Designing a nanobody against a Pasteurella SMI1-KNR4 protein

The target is an SMI1-KNR4 cell-wall protein from Pasteurella, or possibly one domain of it: MNKLIKILPILNNPVENIKMDININLPNDYIEFISIYGSGQIDFFLSIFNYASKNDFTQRDLILNDLQSIKTEQPDYCNFNVYPEKNGLYPFGQTDNGDYLLWKTAENINDWTVSIIECRSPEAQHTPYNFVDFLYLLLSKEVGYDAFPEDFPSEKIEFQPA

The starting binder is a nanobody of 126 residues: EVQLVESGGGLVQAGGSLRLFCAASGFTFSIYLIAWLRQAPGKRREWVADILTGGETKYADSVKDRFTISRDNAKNTVSLQMNSLKPEDTAIYFCARPPGPNVPLFLLYFDNEDYWGQGTQVTVSS

Co-folded model of the target and the binder:
Amino acid sequence: MNKLIKILPILNNPVENIKMDININLPNDYIEFISIYGSGQIDFFLSIFNYASKNDFTQRDLILNDLQSIKTEQPDYCNFNVYPEKNGLYPFGQTDNGDYLLWKTAENINDWTVSIIECRSPEAQHTPYNFVDFLYLLLSKEVGYDAFPEDFPSEKIEFQPA
Amino acid sequence: EVQLVESGGGLVQAGGSLRLFCAASGFTFSIYLIAWLRQAPGKRREWVADILTGGETKYADSVKDRFTISRDNAKNTVSLQMNSLKPEDTAIYFCARPPGPNVPLFLLYFDNEDYWGQGTQVTVSS
Repeated sequence: MNKLIKILPILNNPVENIKMDININLPNDYIEFISIYGSGQIDFFLSIFNYASKNDFTQRDLILNDLQSIKTEQPDYCNFNVYPEKNGLYPFGQTDNGDYLLWKTAENINDWTVSIIECRSPEAQHTPYNFVDFLYLLLSKEVGYDAFPEDFPSEKIEFQPA
Repeated sequence: EVQLVESGGGLVQAGGSLRLFCAASGFTFSIYLIAWLRQAPGKRREWVADILTGGETKYADSVKDRFTISRDNAKNTVSLQMNSLKPEDTAIYFCARPPGPNVPLFLLYFDNEDYWGQGTQVTVSS
């Protein structure tokens, strides 16, 4: 978290933080991220879903339904399971181009790792990184993926609250 | 209503060229990724190429370096220049957009009548 805060500064325009939804069984690093940044986008491009908000649970469920439809109708593309199946993908964000950012789930919730489904193909790209490490490496340009254009992130990375 | 109308298909000999056009109406064209897909007889639809709102392009490996996609946001058109055509390029070619500007293109595999054109036949003879 400390490394990420250095490159993604905390804004002084707080969004209403719904801290009392502690029944969300999600990774601790994600919960900490949301408690700091709230709802919004990184660099006007990457939306991080805030599961303290009921609207973002609805978006999660729509994505899960889409993934299940892909598994059923296009099984040759699918190298993934869908939450709540074992190791199923669980959405946490999307890009403005419709690329999905998801966790590959595990029995220990703090062992969840990031996967990417780019908007052109429903094939998942699995990474070994947790939520915070993934964001740090992506935003520091230490890793790159087809879902992210070469001009992402910008030279001055911002979190735009929503 | 969303409308996408393909044209420029036809019969061509192997090694030849064709230029396909897609005319779009009924939506804000400039904020959508536009794609070309194709379907050969007895096969499922496959992605061929797309072009982002900012003009960045991508191509399937099977057509890379032979096909070129371009868009004209002022005219609401996309074109596909197809060079060095092969018999395996024989297919109906469709112009398509995602269901929404932030929605993945691959969802077109499941509900495509409102967001696809009628297609244009390309036949490449050996």

The site includes a helical stretch of the target carrying D66, S69, I70 and E73, the strand residues Q94, Y100 and I117, and loops around N97, R120 and D146. The binder's CDR3 loop lies across the helix and strands, while its CDR2 loop faces the target's R120. Numbering is sequential along each chain and follows no antibody scheme.

Nothing here is measured: all structures and outcomes are predictions. Each round edits the working design, meaning the best one so far, and is compared with it.

1. The binder's F106, in CDR3, nestles among the target's I70, Y100, I117 and C119 through P122, with a backbone hydrogen bond to C119. Is F106L favourable or unfavourable for binding? Strongly unfavourable, the prediction says, so F106 stays. The variant cannot be placed reliably on the target, and one likely reason is that leucine is too small to fill the space the aromatic ring occupies.

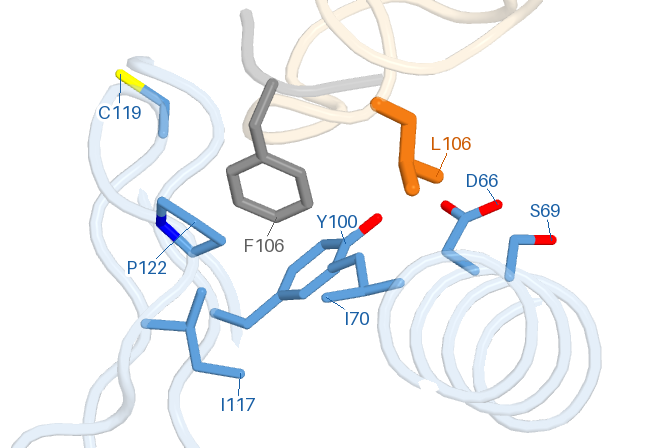
F106L is shown with the old side chain in gray, the new one in orange and target residues, including I70, Y100, I117 and P122, in blue. Throughout, dashed lines are the polar contacts of just the one model drawn; the text follows the consensus of the predictions, so the two can differ.

2. In CDR2, the binder's D50 rests against the target's R120 and forms a salt bridge with it. Is D50S worth making? Probably not: binding is predicted to fall sharply, and the edit is dropped. No dependable binding arrangement emerges. Serine is shorter and uncharged, which suggests that the arginine needs its acidic partner.

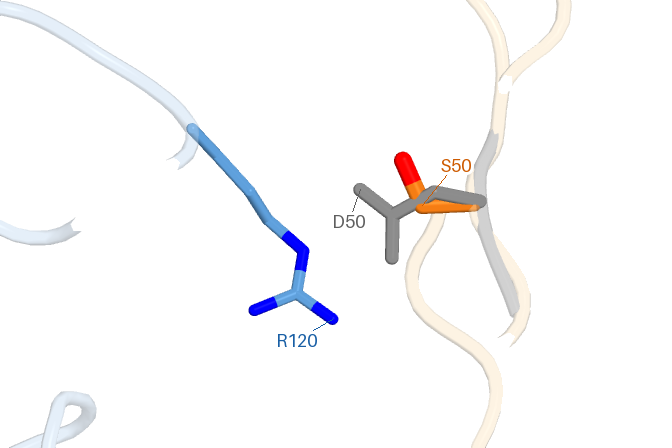
D50S is shown beside the target's R120, with the variant laid onto the earlier design's pose.

3. K58D reverses the charge of a CDR2 lysine that pairs with the target's D146 but also presses against its positive R120. Does the variant gain or lose affinity? Neither, as modelled, so the working design is unchanged. The aspartate still touches R120 but gives up the salt bridge, so relief from repulsion may offset lost attraction. Elsewhere, the binder's L33 and T53 reach the target's N97, while the binder's W47 leaves R120.

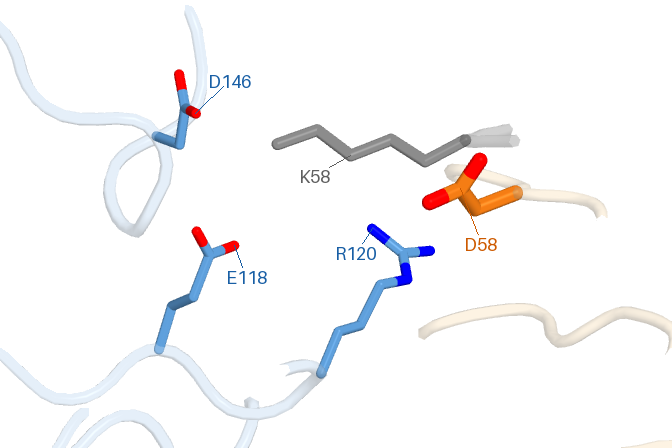
K58D is shown with the target's E118, R120 and D146.

4. The binder's P104, in CDR3, sits against the target's G98, Y100 and C119. Does P104V send binding up, down or leave it flat? Far down, by prediction, and the proline stays. The variant has no convincing fit to inspect. Proline restricts the backbone and may hold this loop in a shape that a branched valine cannot maintain.

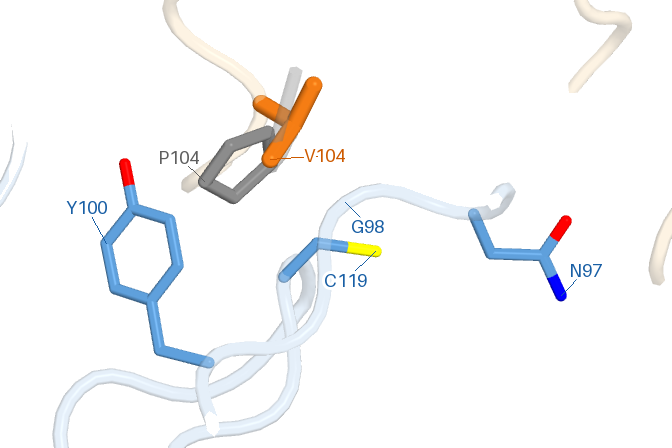
P104V is shown with the target's N97, G98, Y100 and C119.

5. Further along CDR3, Y109 only grazes the target's Q74 and R120. Does Y109N strengthen binding? No, computed binding stays about the same, and the edit is not kept. The asparagine makes no lasting contact, and the binder's nearby L105, L107 and F110 adjust their packing. The tyrosine ring seems to contribute little in this design.

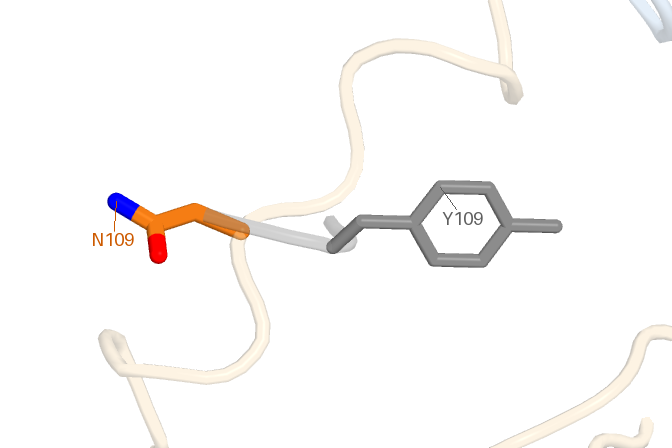
Y109N is shown with the old binder laid onto the new pose and no target residue close enough to draw.

6. V103R replaces a CDR3 valine that just brushes the target's N97 and G98. Is it favourable or unfavourable? Favourable, with a large predicted gain, and this becomes the working design. The arginine forms a salt bridge with D66 on the target's helix, probably helping because it has the length and charge to use a partner that valine cannot. The binder's L33 also meets the target's N97, while the binder's W47 loses touch with the target's R120.

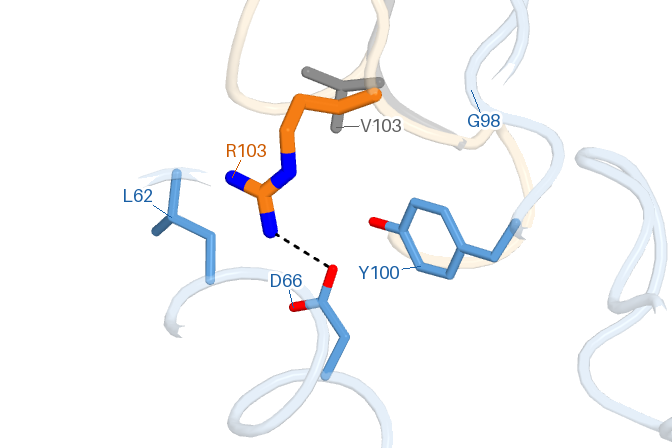
V103R is shown with the target's L62, D66, G98 and Y100.

7. This round combines K58F in CDR2 with P104L in CDR3. The lysine leans on the target's R120, and the proline on its G98, Y100 and C119. Is the pair worth having? Probably not: a steep loss of binding is predicted, and both are discarded. There is no trustworthy model of the complex. Round 4 makes the loss of proline the likelier cause, but the two edits are not separated here.

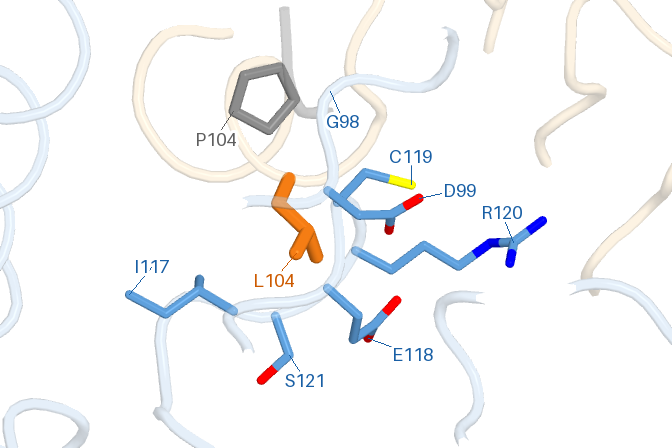
P104L is shown near target residues including G98, I117 and C119, with the variant laid onto the earlier design's pose.

8. D50Y puts a tyrosine in place of the CDR2 aspartate paired with the target's R120. Is affinity gained or lost? A great deal is predicted to be lost, so D50 remains. The variant finds no clear placement. An aromatic ring can stack on arginine, but small serine and large tyrosine both fare badly here, which points to the missing negative charge.

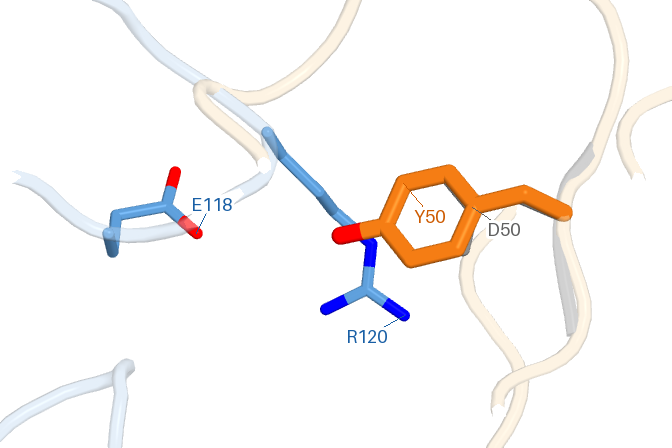
D50Y is shown with the target's E118 and R120, with the variant laid onto the earlier design's pose.

9. R103Y swaps the CDR3 arginine that pairs with the target's D66 for a tyrosine. Up, down or flat? Modelled binding goes a long way down, and R103 is retained. The tyrosine only skims the target's Q94, N97 and G98, and the binder's L33 slips off N97. Bulk alone apparently cannot replace the salt bridge.

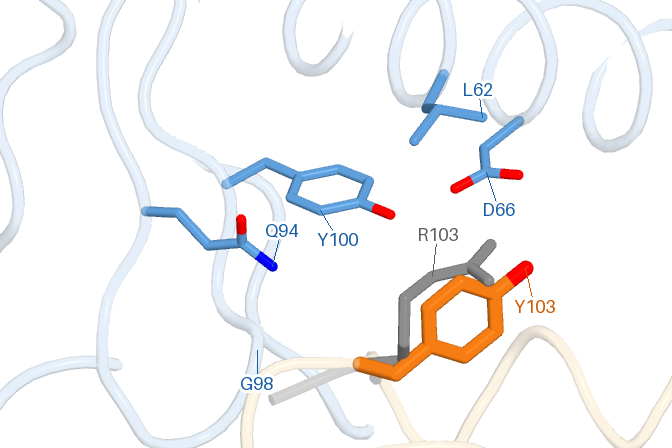
R103Y is shown with the target's L62, D66, Q94, G98 and Y100.

10. R103N and Y109N come together in CDR3. In the working design, R103 pairs with the target's D66, while Y109 now hydrogen-bonds to the backbone of the target's R120 and touches its P122. Do these edits strengthen binding? No, it is predicted to get much weaker, and neither is kept. The bound structure is too uncertain to read. Losing the salt bridge is the likelier cause, although Y109 has more to lose than it does in round 5.

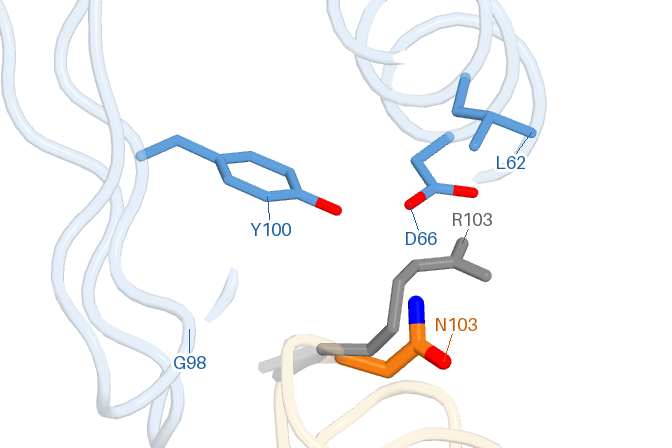
R103N is shown with the target's L62, D66, G98 and Y100.

11. The binder's F110, in CDR3, lies along the target's S69, I70, E73 and Q74. Is F110H favourable or unfavourable? Unfavourable, according to the prediction, so F110 stays. Histidine hydrogen-bonds to E73 and still touches Q74, but lets go of S69 and I70. The new polar bond seems not to repay the lost packing against the helix.

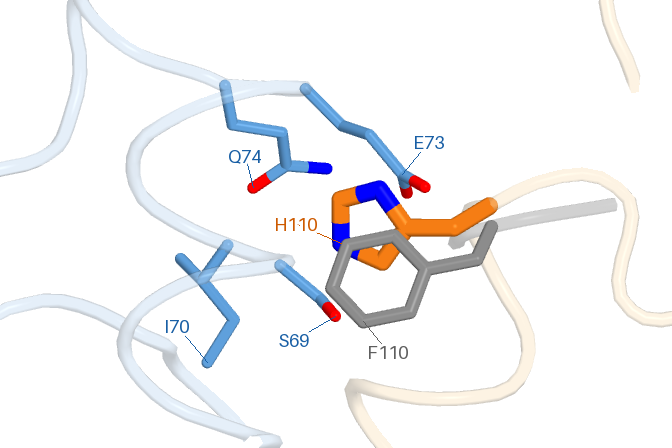
F110H is shown with the target's S69, I70, E73 and Q74.

12. In CDR2, E56 makes only glancing contact with the target's R120 and P149. Is E56N worth it? Probably, yes: a gain in binding is predicted, and the edit joins the working design. The asparagine hydrogen-bonds to R120. Removing a negative charge near the target's acidic loop, which carries D146 and D151, may also help.

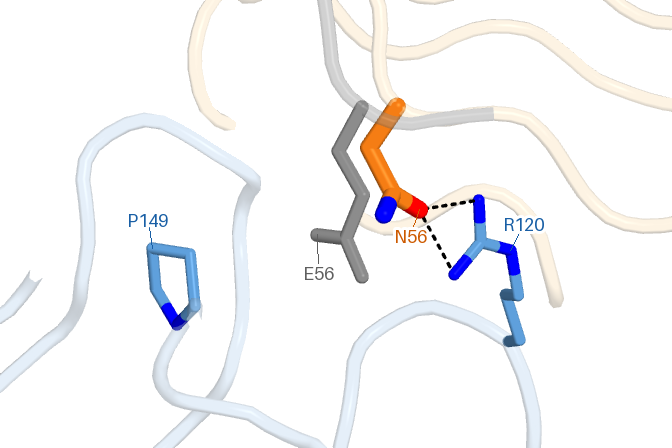
E56N is shown with the target's R120 and P149.

13. L52N and K58W both alter CDR2, where the leucine touches the target's N97 and R120 and the lysine touches R120. Does this variant gain or lose affinity? It is predicted to gain, and both edits are carried forward. N52 hydrogen-bonds to the target's N97, while W58 lies against the target's R120 and P149 and hydrogen-bonds to the backbone of its D146. Among other shifts, the binder's N56 moves from R120 to P149, its W47 returns to R120, and its R103 bonds to the target's Y100. Matched amides and a broad ring spanning two loops could both help, so neither edit gets sole credit.

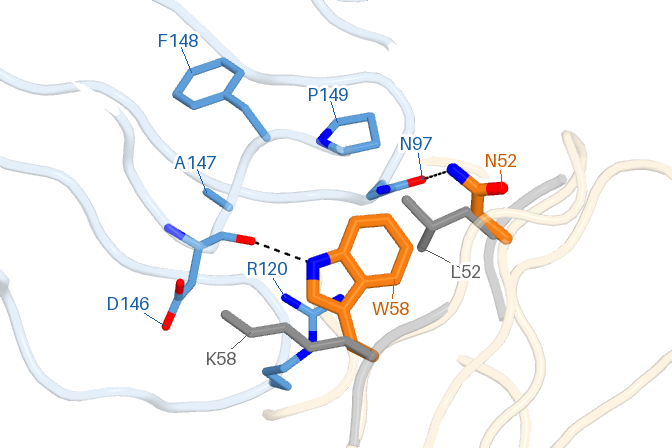
K58W and L52N are shown with target residues including N97, R120, D146 and P149, with the old binder laid onto the new pose.

14. This round pairs N56R in CDR2 with N102D in CDR3. N56 touches the target's P149 and hydrogen-bonds to its D151, while N102 bonds to the target's Q94 and the backbone of its D96. Is binding up, down or flat? Down, as computed, and both asparagines stay. R56 forms a salt bridge with D151, but D102 loses the bond to D96 and puts a negative charge beside that aspartate. The repulsion may outweigh the new bridge, though neither edit is tested alone.

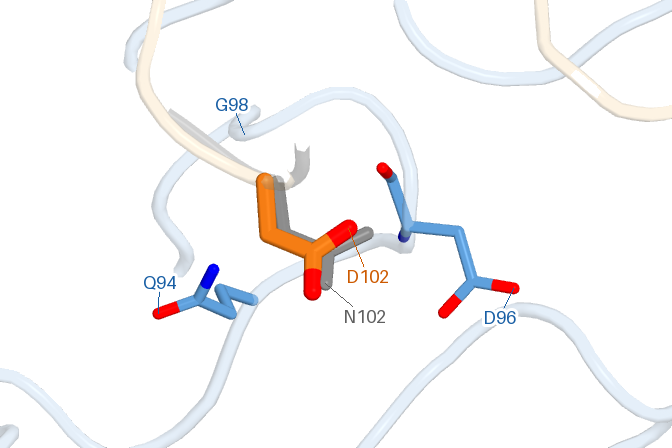
N102D is shown with the target's Q94, D96 and G98.

15. F110T puts a small, branched side chain in place of the CDR3 ring that covers the target's S69, I70, E73 and Q74. Does it strengthen binding? No, predicted binding is about the same, and the working design keeps F110. Threonine holds on to S69, I70 and E73, and the binder's Y109 shifts from the target's R120 and P122 to pack against Q74. Set beside round 11, this suggests that contact with S69 and I70 matters more than having a ring.

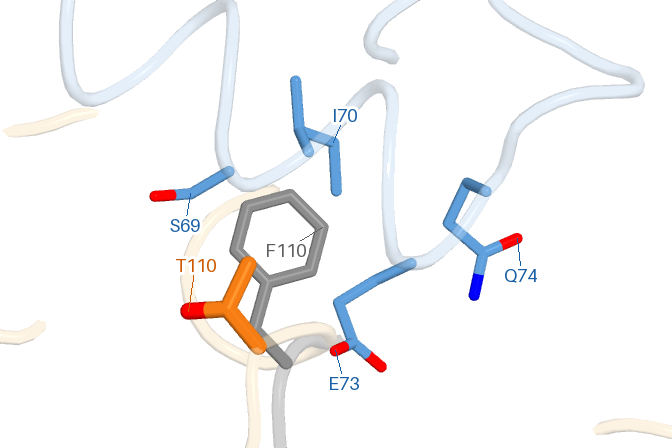
F110T is shown with the target's S69, I70, E73 and Q74.

16. F106W enlarges the CDR3 ring seated among the target's I70, Y100, I117, C119, S121 and P122. Favourable or unfavourable? Neither: it looks neutral in the prediction and is not adopted. Tryptophan keeps those contacts, reaches the target's D66 and hydrogen-bonds to the backbone of its E118. The binder's N102, Y109 and F110 lose some of their hold, however, so making room for the larger ring may cancel its benefit.

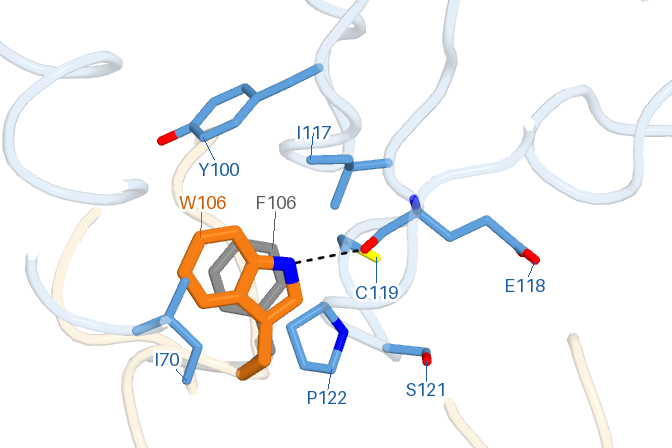
F106W is shown with target residues including I70, Y100, I117, E118 and P122.

17. N102D and R103N change neighbours in CDR3. N102 bonds to the target's Q94 and D96, while R103 touches the target's L62, pairs with its D66 and hydrogen-bonds to its Y100. Are the edits worth making? Probably not: binding is expected to fall heavily, and both are set aside. No reliable complex is available to explain the loss. A missing salt bridge and repulsion from D96 would fit earlier rounds, but their shares are unknown.

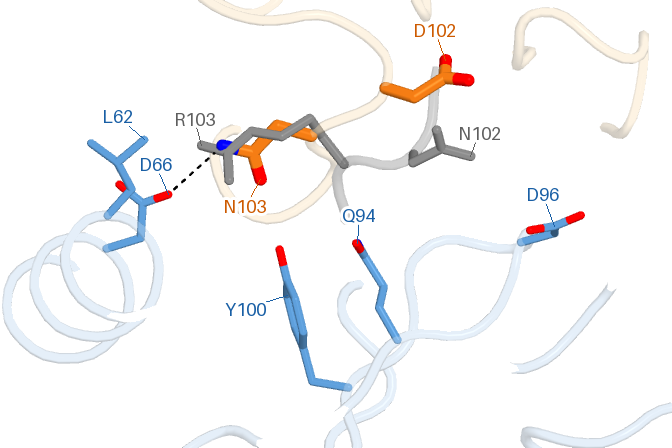
R103N and N102D are shown with the target's L62, D66, Q94, D96 and Y100.

The best design overall comes from round 13. It carries L52N, E56N, K58W and V103R, and it is predicted to bind far better than the start, with a confidently modelled interface.

Its sequence is: EVQLVESGGGLVQAGGSLRLFCAASGFTFSIYLIAWLRQAPGKRREWVADINTGGNTWYADSVKDRFTISRDNAKNTVSLQMNSLKPEDTAIYFCARPPGPNRPLFLLYFDNEDYWGQGTQVTVSS

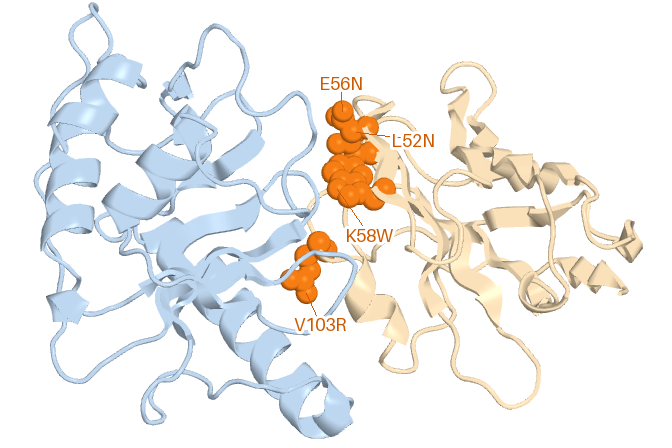
The whole final complex is shown with the target in pale blue, the binder in pale orange and the side chains that differ from the start as orange spheres.

What does this target want from a binder? The predictions favour complementary charges: aspartate at binder position 50 for the target's R120, and arginine at 103 for the target's D66. In CDR3 they also favour proline at 104 and a large aromatic at 106, where phenylalanine and tryptophan do about equally well against the target's I70, Y100 and I117. Binder position 110 appears to need a side chain that stays against the target's S69 and I70, as phenylalanine and threonine do.

In CDR2, the predictions prefer asparagine to glutamate at 56. They also favour asparagine at 52 together with tryptophan at 58, a combination that engages the target's N97, R120 and P149.

They argue against removing the charge at binder position 50 or 103, replacing the proline at 104, shrinking 106 to leucine or putting histidine at 110. More tentatively, they disfavour an acid at 102, beside the target's D96. An added hydrogen bond or salt bridge does not by itself ensure a predicted gain, so each needs weighing against the contacts lost around it.